The binder covered a largely helical surface near the C-terminus of the regulatory protein RecX from Gammaproteobacteria, where exposed hydrophobic side chains lie among basic and acidic ones. The structures and binding effects reported here, however plausible, were computed and not measured.

Target sequence: MEEKRITGADVRRSAMDLLARREHGVDELRRKLHRRYARRLLDAGLIDEALERLVSEDLLSDTRFAESLTRQMIERGMGPRRIVQELQARGVDAELDSVLERAQIDVDWFDQAFTVYKKKYRDEPLHRDEPEATFKERGRRARFMQYRGFEAEHFMSLLDVD

Starting binder sequence: MKTIFEKAEEILSESYDPEENPKLNEERLKLAEEVFSEVFKIQKEIKSAPGLSSEDKEEAIKDLAKAWILFLNFFSDLSEEEEEE

Backbone model:
């Protein structure tokens, strides 16, 4: 029985099916295609050749992927540090300020932090009767805001008692 | 009378034991409140400074916030050790 050799056309078709669902980063798509063809007969370099062509045709774009991901993370209430970390984890070499400008996203990180803070804590007072309890609560809230990806200057004033 | 730095040094000493010195632990927490009050006072002074550009004010506030979060983490870590049990 002859085993069918995977062609560049096969790789391109698989890549186009994935891109039809959403934007992908180049690195992300490369990893998906390598997993898909891990046990198949594949000439060396076919995946990279297909990706290079898709990039040159503007069908695969790290720029558009970064814009899409950043928009989603802002909608989920993430701060700038978390967005930069996610872009790096996805293998995208993009500066957040450039991404925001290209995507025409007008975000004020102070306002974003306030919205996220109020959604989490609503009107629950930070102040406690015991001074130690106030420090523990302030620390807990600061760690939450850092986890969401905000810098200290974005939320420091929200943790001022009195 | 001890300065804020002298009080901080005492708390950081290897011989310091908050369980043996409940009054010093209370003084530690009071010191933390004084530090935070000064930080917010400084922030207001930076925001209102007539001789600084907007860029200089932003940079100063960023540096202040970095210091503030370091102090908060330090005092929070000491307090958390006693909460679980």
């Amino acid at each position: 029985m002859e085993e069918k050799r995977i062609t560049g056309a096969d790789v391109r078709r698989s890549a186009m099916d994935l891109l039809a669902r959403r934007e992908h980063g180049v690195d992300e798509l490369r990893r998906k295609l390598h997993r898909r063809y891990a046990r198949r007969l594949l000439d060396a370099g076919l995946i990279d050749e297909a990706l290079e062509r898709l990039v040159s045709e503007d069908l695969l774009s790290d720029t558009r992927f970064a814009e899409s991901l950043t928009r989603q993370m802002i909608e989920r209430g993430m701060g700038p540090r978390r967005i930069v970390q996610e872009l790096q984890a996805r293998g995208v070499d993009a500066e957040l300020d450039s991404v925001l400008e290209r995507a025409q996203i007008d975000v004020d990180w102070f306002d974003q932090a306030f919205t996220v803070y109020k959604k989490k804590y609503r009107d629950e007072p930070l102040h406690r009767d015991e001074p130690e309890a106030t420090f523990k609560e302030r620390g807990r809230r600061a760690r939450f805001m850092q986890y969401r990806g905000f810098e200290a200057e974005h939320f420091m004033s929200l943790l001022d008692v009195d | 009378m001890k300065t804020i730095f002298e009080k901080a040094e005492e708390i950081l000493s290897e011989s310091y034991d908050p369980e043996e010195n409940p009054k010093l632990n209370e003084e530690r927490l009071k010191l933390a409140e004084e530090v935070f009050s000064e930080v917010f006072k400084i922030q207001k002074e930076i925001k209102s400074a007539p001789g600084l550009s907007s860029e200089d004010k932003e940079e100063a506030i960023k540096d202040l916030a970095k210091a503030w979060i370091l102090f908060l983490n330090f005092f929070s870590d000491l307090s958390e050790e006693e909460e679980e049990e």

Residues numbered above 130 belong to the target, and all others to the 85-residue minibinder. Its second helix ran from target F135 to M156, while its third placed A65, W68 and I69 around A152 and F155. Each variant was built from and compared with the reference, the best design up to that point. Edits were kept only when a variant replaced the reference.

The complex between the target and the L29N+S79I+E83I variant was predicted to be less tight than that of the reference. L29 had packed on E132 and F135, S79 had rested on K136, and E83 had grazed R140. No reliable pose emerged, although polar asparagine plausibly suited F135 less than leucine did.

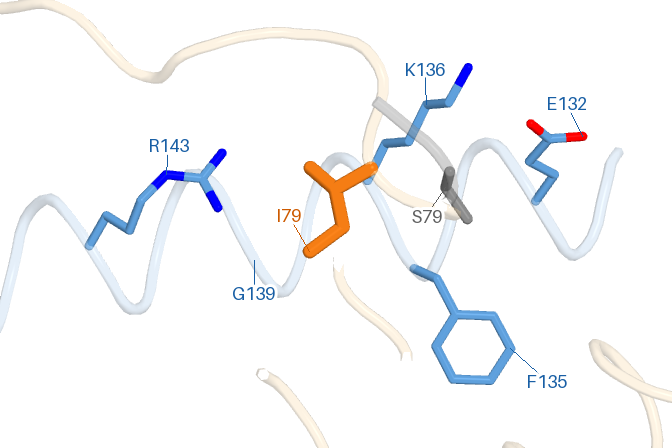
S79I overlaid on the earlier pose near E132, F135 and K136, with the old side chain gray, the new one orange and target residues blue. In every panel, a dashed line is a polar contact in that particular model; the description keeps to bonds found in a majority of the models.

For L29E+E83L, predicted affinity was compromised, again without a dependable pose. Glutamate at 29 would have replaced hydrophobic packing on F135 with a negative charge near E132, though the effect of E83L could not be separated.

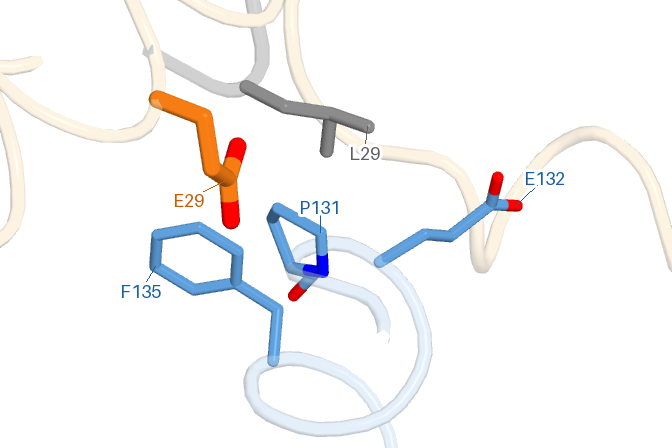
L29E overlaid on the earlier pose near P131, E132 and F135.

F36I+A65F left the design a weaker predicted binder. F36 had covered F135 and R138, and A65 had sat against A152 and E153. The variant could not be placed with confidence; either the lost ring at 36 or the added bulk at 65 could have been responsible.

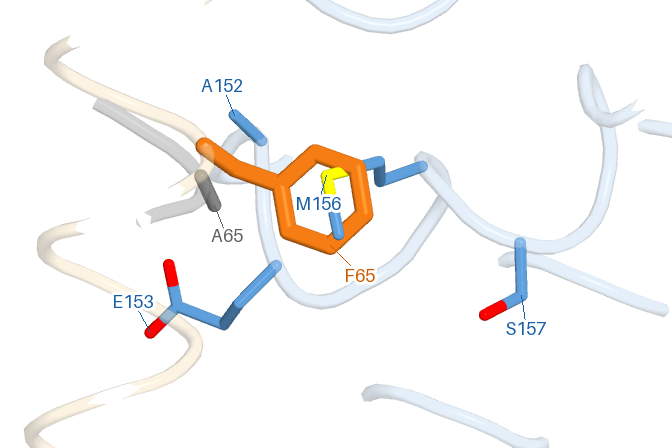
A65F overlaid on the earlier pose near A152, E153 and M156.

E20D+E33K+L78K probably impaired binding, according to the prediction, and its pose was uncertain. Only E33 had touched the target consistently, at F135. A lysine there might have been repelled by nearby R138.

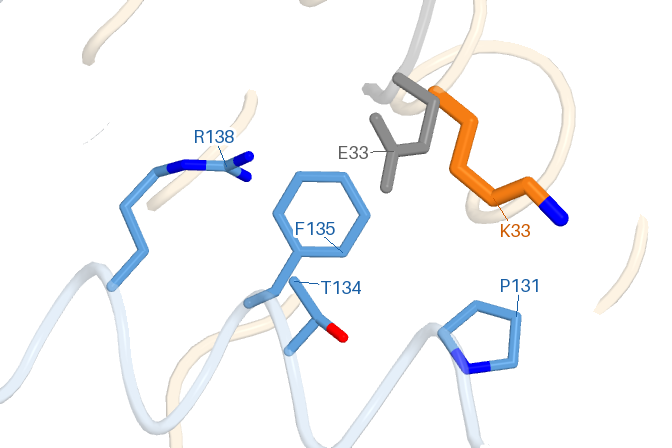
E33K overlaid on the earlier pose near F135 and R138.

The modelled grip of the K62R variant neither tightened nor loosened. Arginine kept the packing on E153 and added a salt bridge to it, while S79 lost contact with K136. An exposed ion pair competes with water, which may explain the lack of gain.

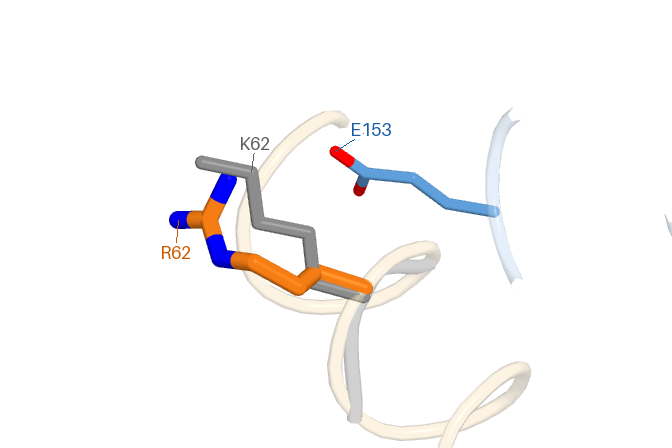
K62R beside target E153.

The L72Q+S76Q variant was computed to bind about as tightly as the reference. L72 had packed on R138 and G139, and S76 had only brushed the target; both glutamines lay against F135. New contacts from E33 and W68 to R138 may have offset the missing leucine.

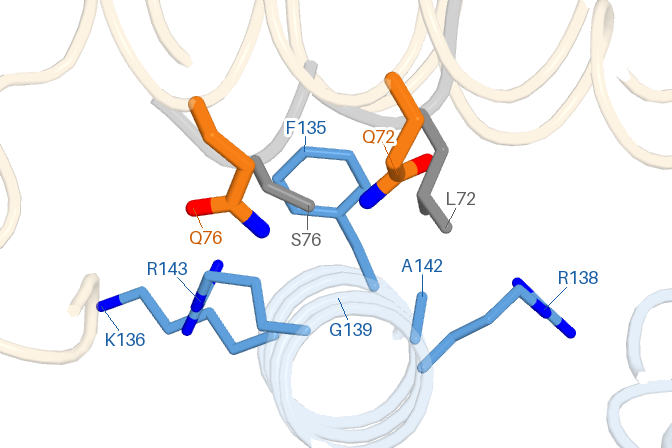
L72Q and S76Q near F135, R138 and G139.

Predicted affinity fell with L29S+F40D, which gave no credible pose. The edits removed hydrophobic cover from F135 at one end of the second helix and from M156 at the other. Aspartate at 40 would also have faced the like charge of D160.

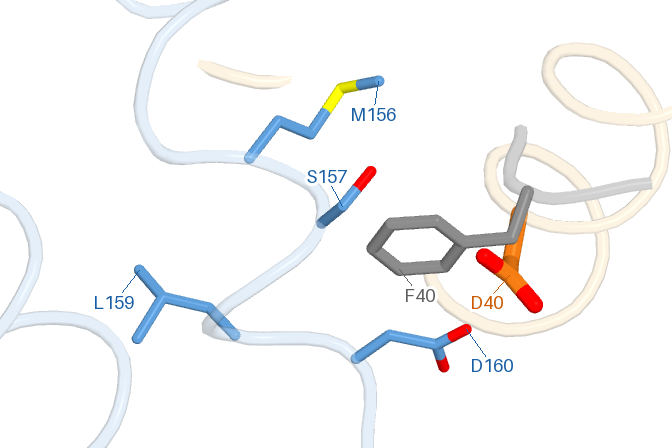
F40D overlaid on the earlier pose near M156 and D160.

E80Y left the design an equally good binder in the model. The salt bridge from E80 to R143 disappeared, and tyrosine made only glancing contact with E132, suggesting that this peripheral bridge contributed little.

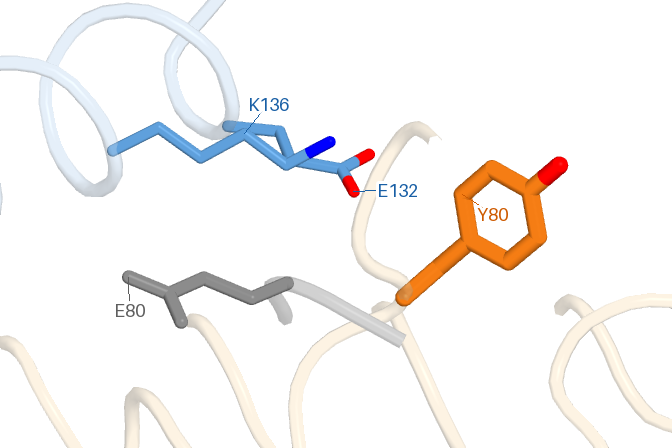
E80Y near E132 and K136, with the old binder overlaid on the new pose.

S79L was predicted to improve binding, and the variant became the reference. Serine had rested on K136, whereas leucine packed on F135. L72 and F75 also reached that ring and L64 reached M156, although A32 drew back from F135 and L72 from R138. Fuller hydrophobic enclosure of F135 was a likely source of the gain.

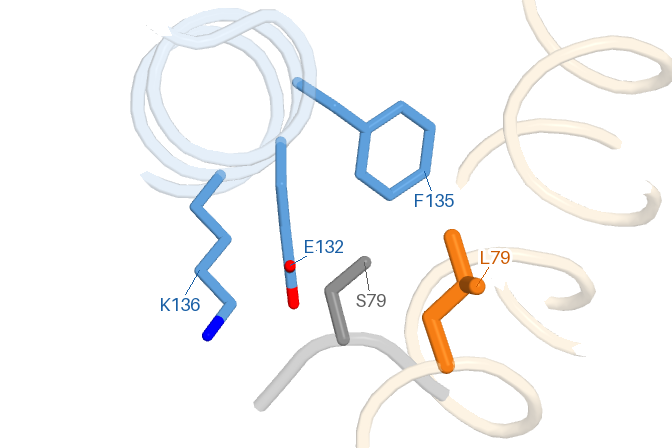
S79L near E132, F135 and K136.

The computed grip of the A32M variant loosened. Methionine packed on F135, which alanine had just skimmed, but L29 lost its contact with the ring. The longer side chain seemed to displace a useful neighbour.

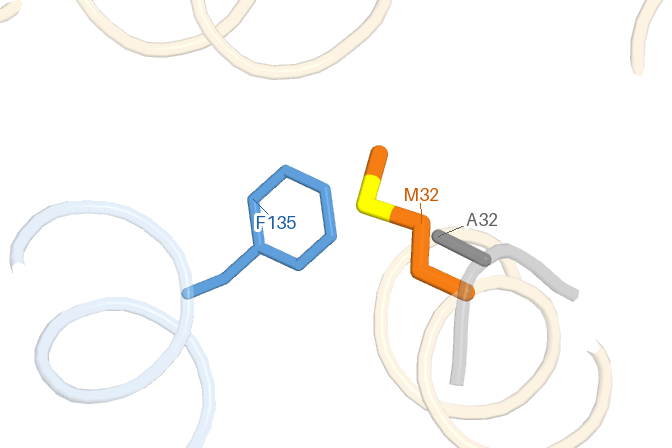
A32M beside target F135.

The A65I complex was predicted to be far less tight than that of the reference, and no trustworthy pose was found. Alanine had fitted closely against A152 and E153. Because this edit stood alone, it suggested that the site lacked room for a bulky, branched side chain.

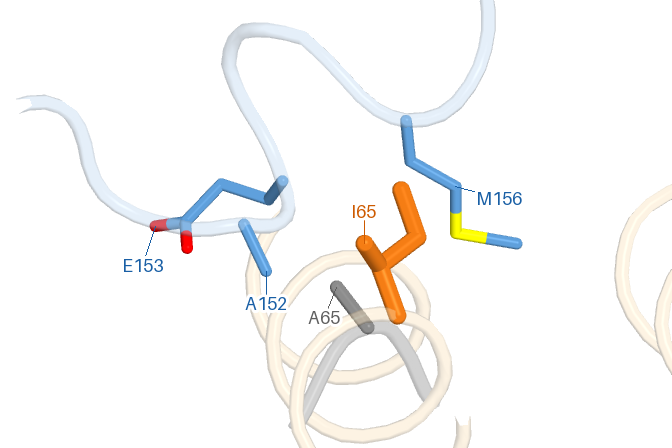
A65I overlaid on the earlier pose near A152, E153 and M156.

For F36H+K66D, predicted affinity improved, and both edits entered the reference. Histidine kept the packing on R138 but gave up F135. K66 had made no lasting contact, and D66 lay near E151, a nominally unfavourable pairing. Elsewhere, N73 gained a hydrogen bond to Q146, A32 returned to F135 and L72 to R138, while L79 left F135. A smaller, more polar ring may have suited the charged surroundings of R138, but neither edit was tested alone.

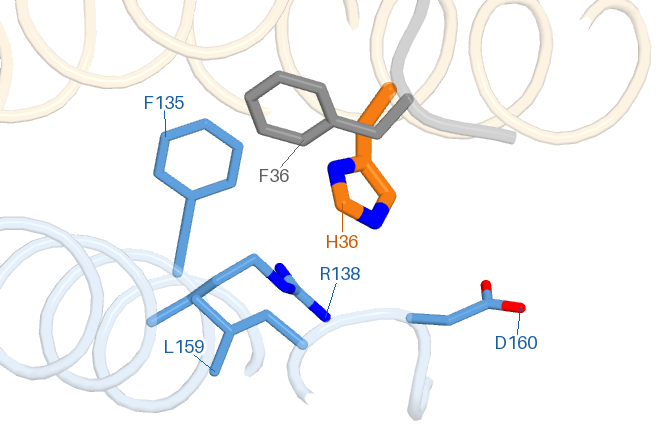
F36H near F135, R138, L159 and D160.

F40L+L64M left the design a far weaker predicted binder, with no settled pose. F40 and L64 had both packed on M156, and F40 on D160 as well. Even these conservative edits may together have disturbed the fit around M156.

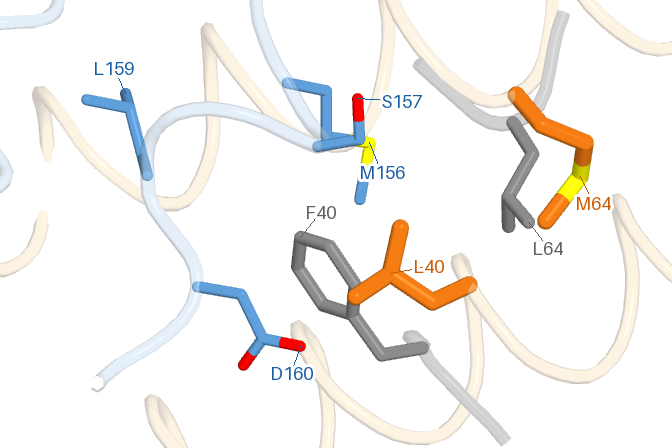
F40L and L64M near M156, L159 and D160.

H36W was expected to impair binding severely. Tryptophan touched F135 and L159 as well as R138, the packing partner of histidine, so the contacts alone did not explain the loss. The double ring may have been too large for a site that had accepted single rings.

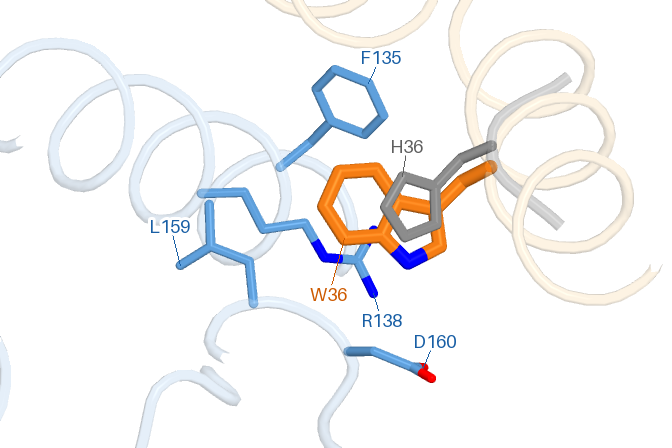
H36W near F135, R138 and L159.

The predicted grip of the L29V+K62H+I69G variant loosened sharply, and its pose was unresolved. L29 had packed on P131, E132 and F135, K62 on E153, and I69 on Q146, A152 and F155. Glycine removes a side chain and tends to destabilize helices, making I69G a plausible but unproven cause.

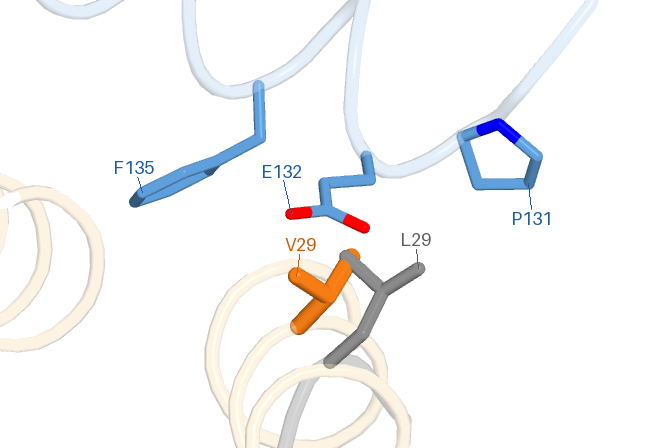
L29V near P131, E132 and F135.

The Q43K+E83D variant was modelled to bind more tightly than the reference and replaced it. K43 kept the hydrogen bond that glutamine had made to S157 and added packing on M156. D83 retained the salt bridge to K136 that E83 had by then formed, though it lay close to acidic E132. L79 also returned to F135. Lysine may have suited the acidic end of the target, but the two contributions could not be separated.

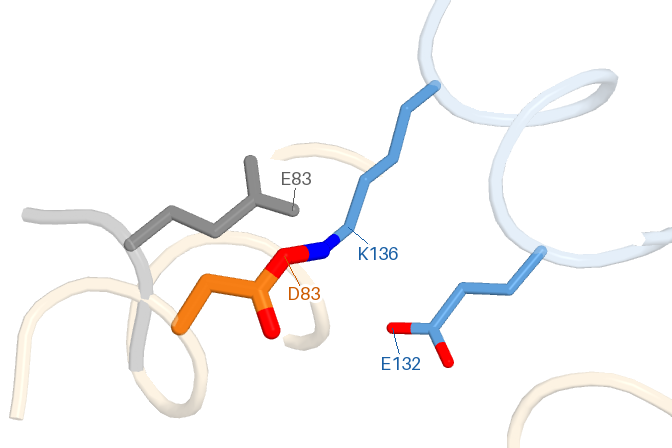
E83D between E132 and K136.

For E19K+F40K+E45K, computed affinity improved, and all three edits were carried forward. Positions 19 and 45 made no persistent target contact before or after. F40 had packed on M156 and D160, whereas K40 lay along D160 and V161. K43 traded its hydrogen bond to S157 for one to the V161 backbone, and N25 gained one to E132. Added positive charge plausibly complemented the acidic tail of the target, although no edit was isolated.

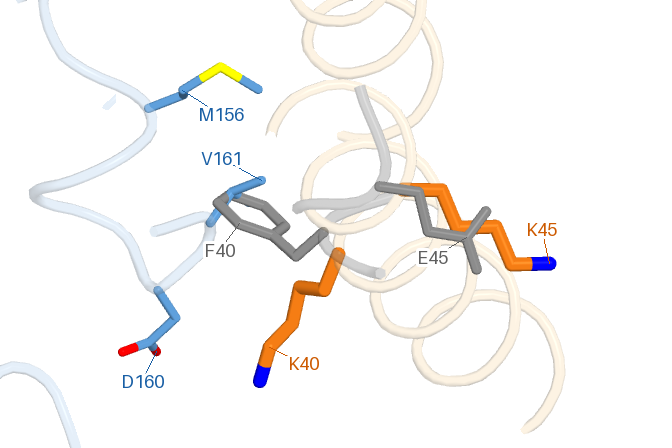
F40K and E45K, with target M156, D160 and V161.

K40T+A65V+D77Y left the design a much weaker predicted binder, lacking a reliable pose. It shortened the side chain lying on D160 and V161, enlarged the one facing A152, E153 and M156, and removed a salt bridge from D77 to R143. Any of these could have mattered, and the result was consistent with that of A65I.

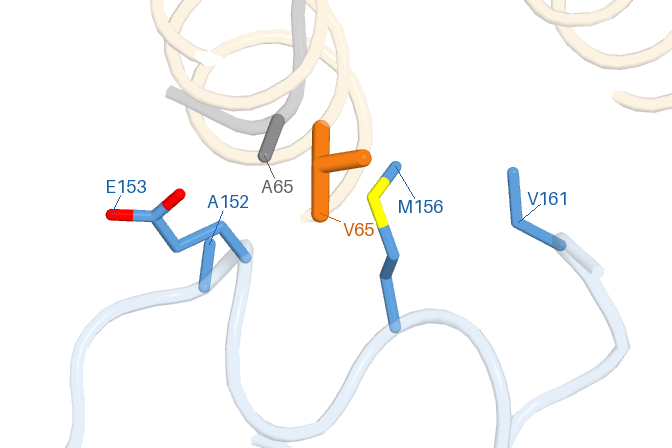
A65V overlaid on the earlier pose near A152, E153 and M156.

The best design carried E19K+F36H+F40K+Q43K+E45K+K66D+S79L+E83D. It was predicted to bind far better than the starting design, with a confidently modelled interface.

Final binder sequence: MKTIFEKAEEILSESYDPKENPKLNEERLKLAEEVHSEVKKIKKKIKSAPGLSSEDKEEAIKDLADAWILFLNFFSDLLEEEDEE

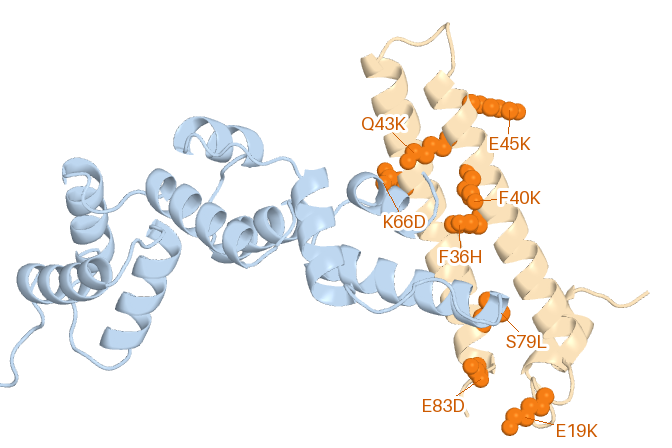
The final complex, with the target pale blue, the binder pale orange and side chains that differ from the start as orange spheres.

Overall, the predictions favoured two closely fitted hydrophobic patches bordered by polar contacts. Target F135 was best enclosed by leucines at binder positions 29 and 79 and a small alanine at 32, supported by L72 and F75. The patch at A152, F155 and M156 was covered by W68, I69 and an alanine at 65, although W68 was never varied. At the borders, the favoured design placed histidine at 36 against R138, lysines at 40 and 43 along the target's C-terminal residues, N73 by Q146, and acidic D77 and D83 against R143 and K136.

The predictions argued most directly against added bulk at 32, 36 and 65. Every variant that replaced L29 also fared worse, though always in combination with other edits. Adding a salt bridge at 62 or removing one at 80 changed little, so fit around the hydrophobic patches appeared to matter more than extra contacts.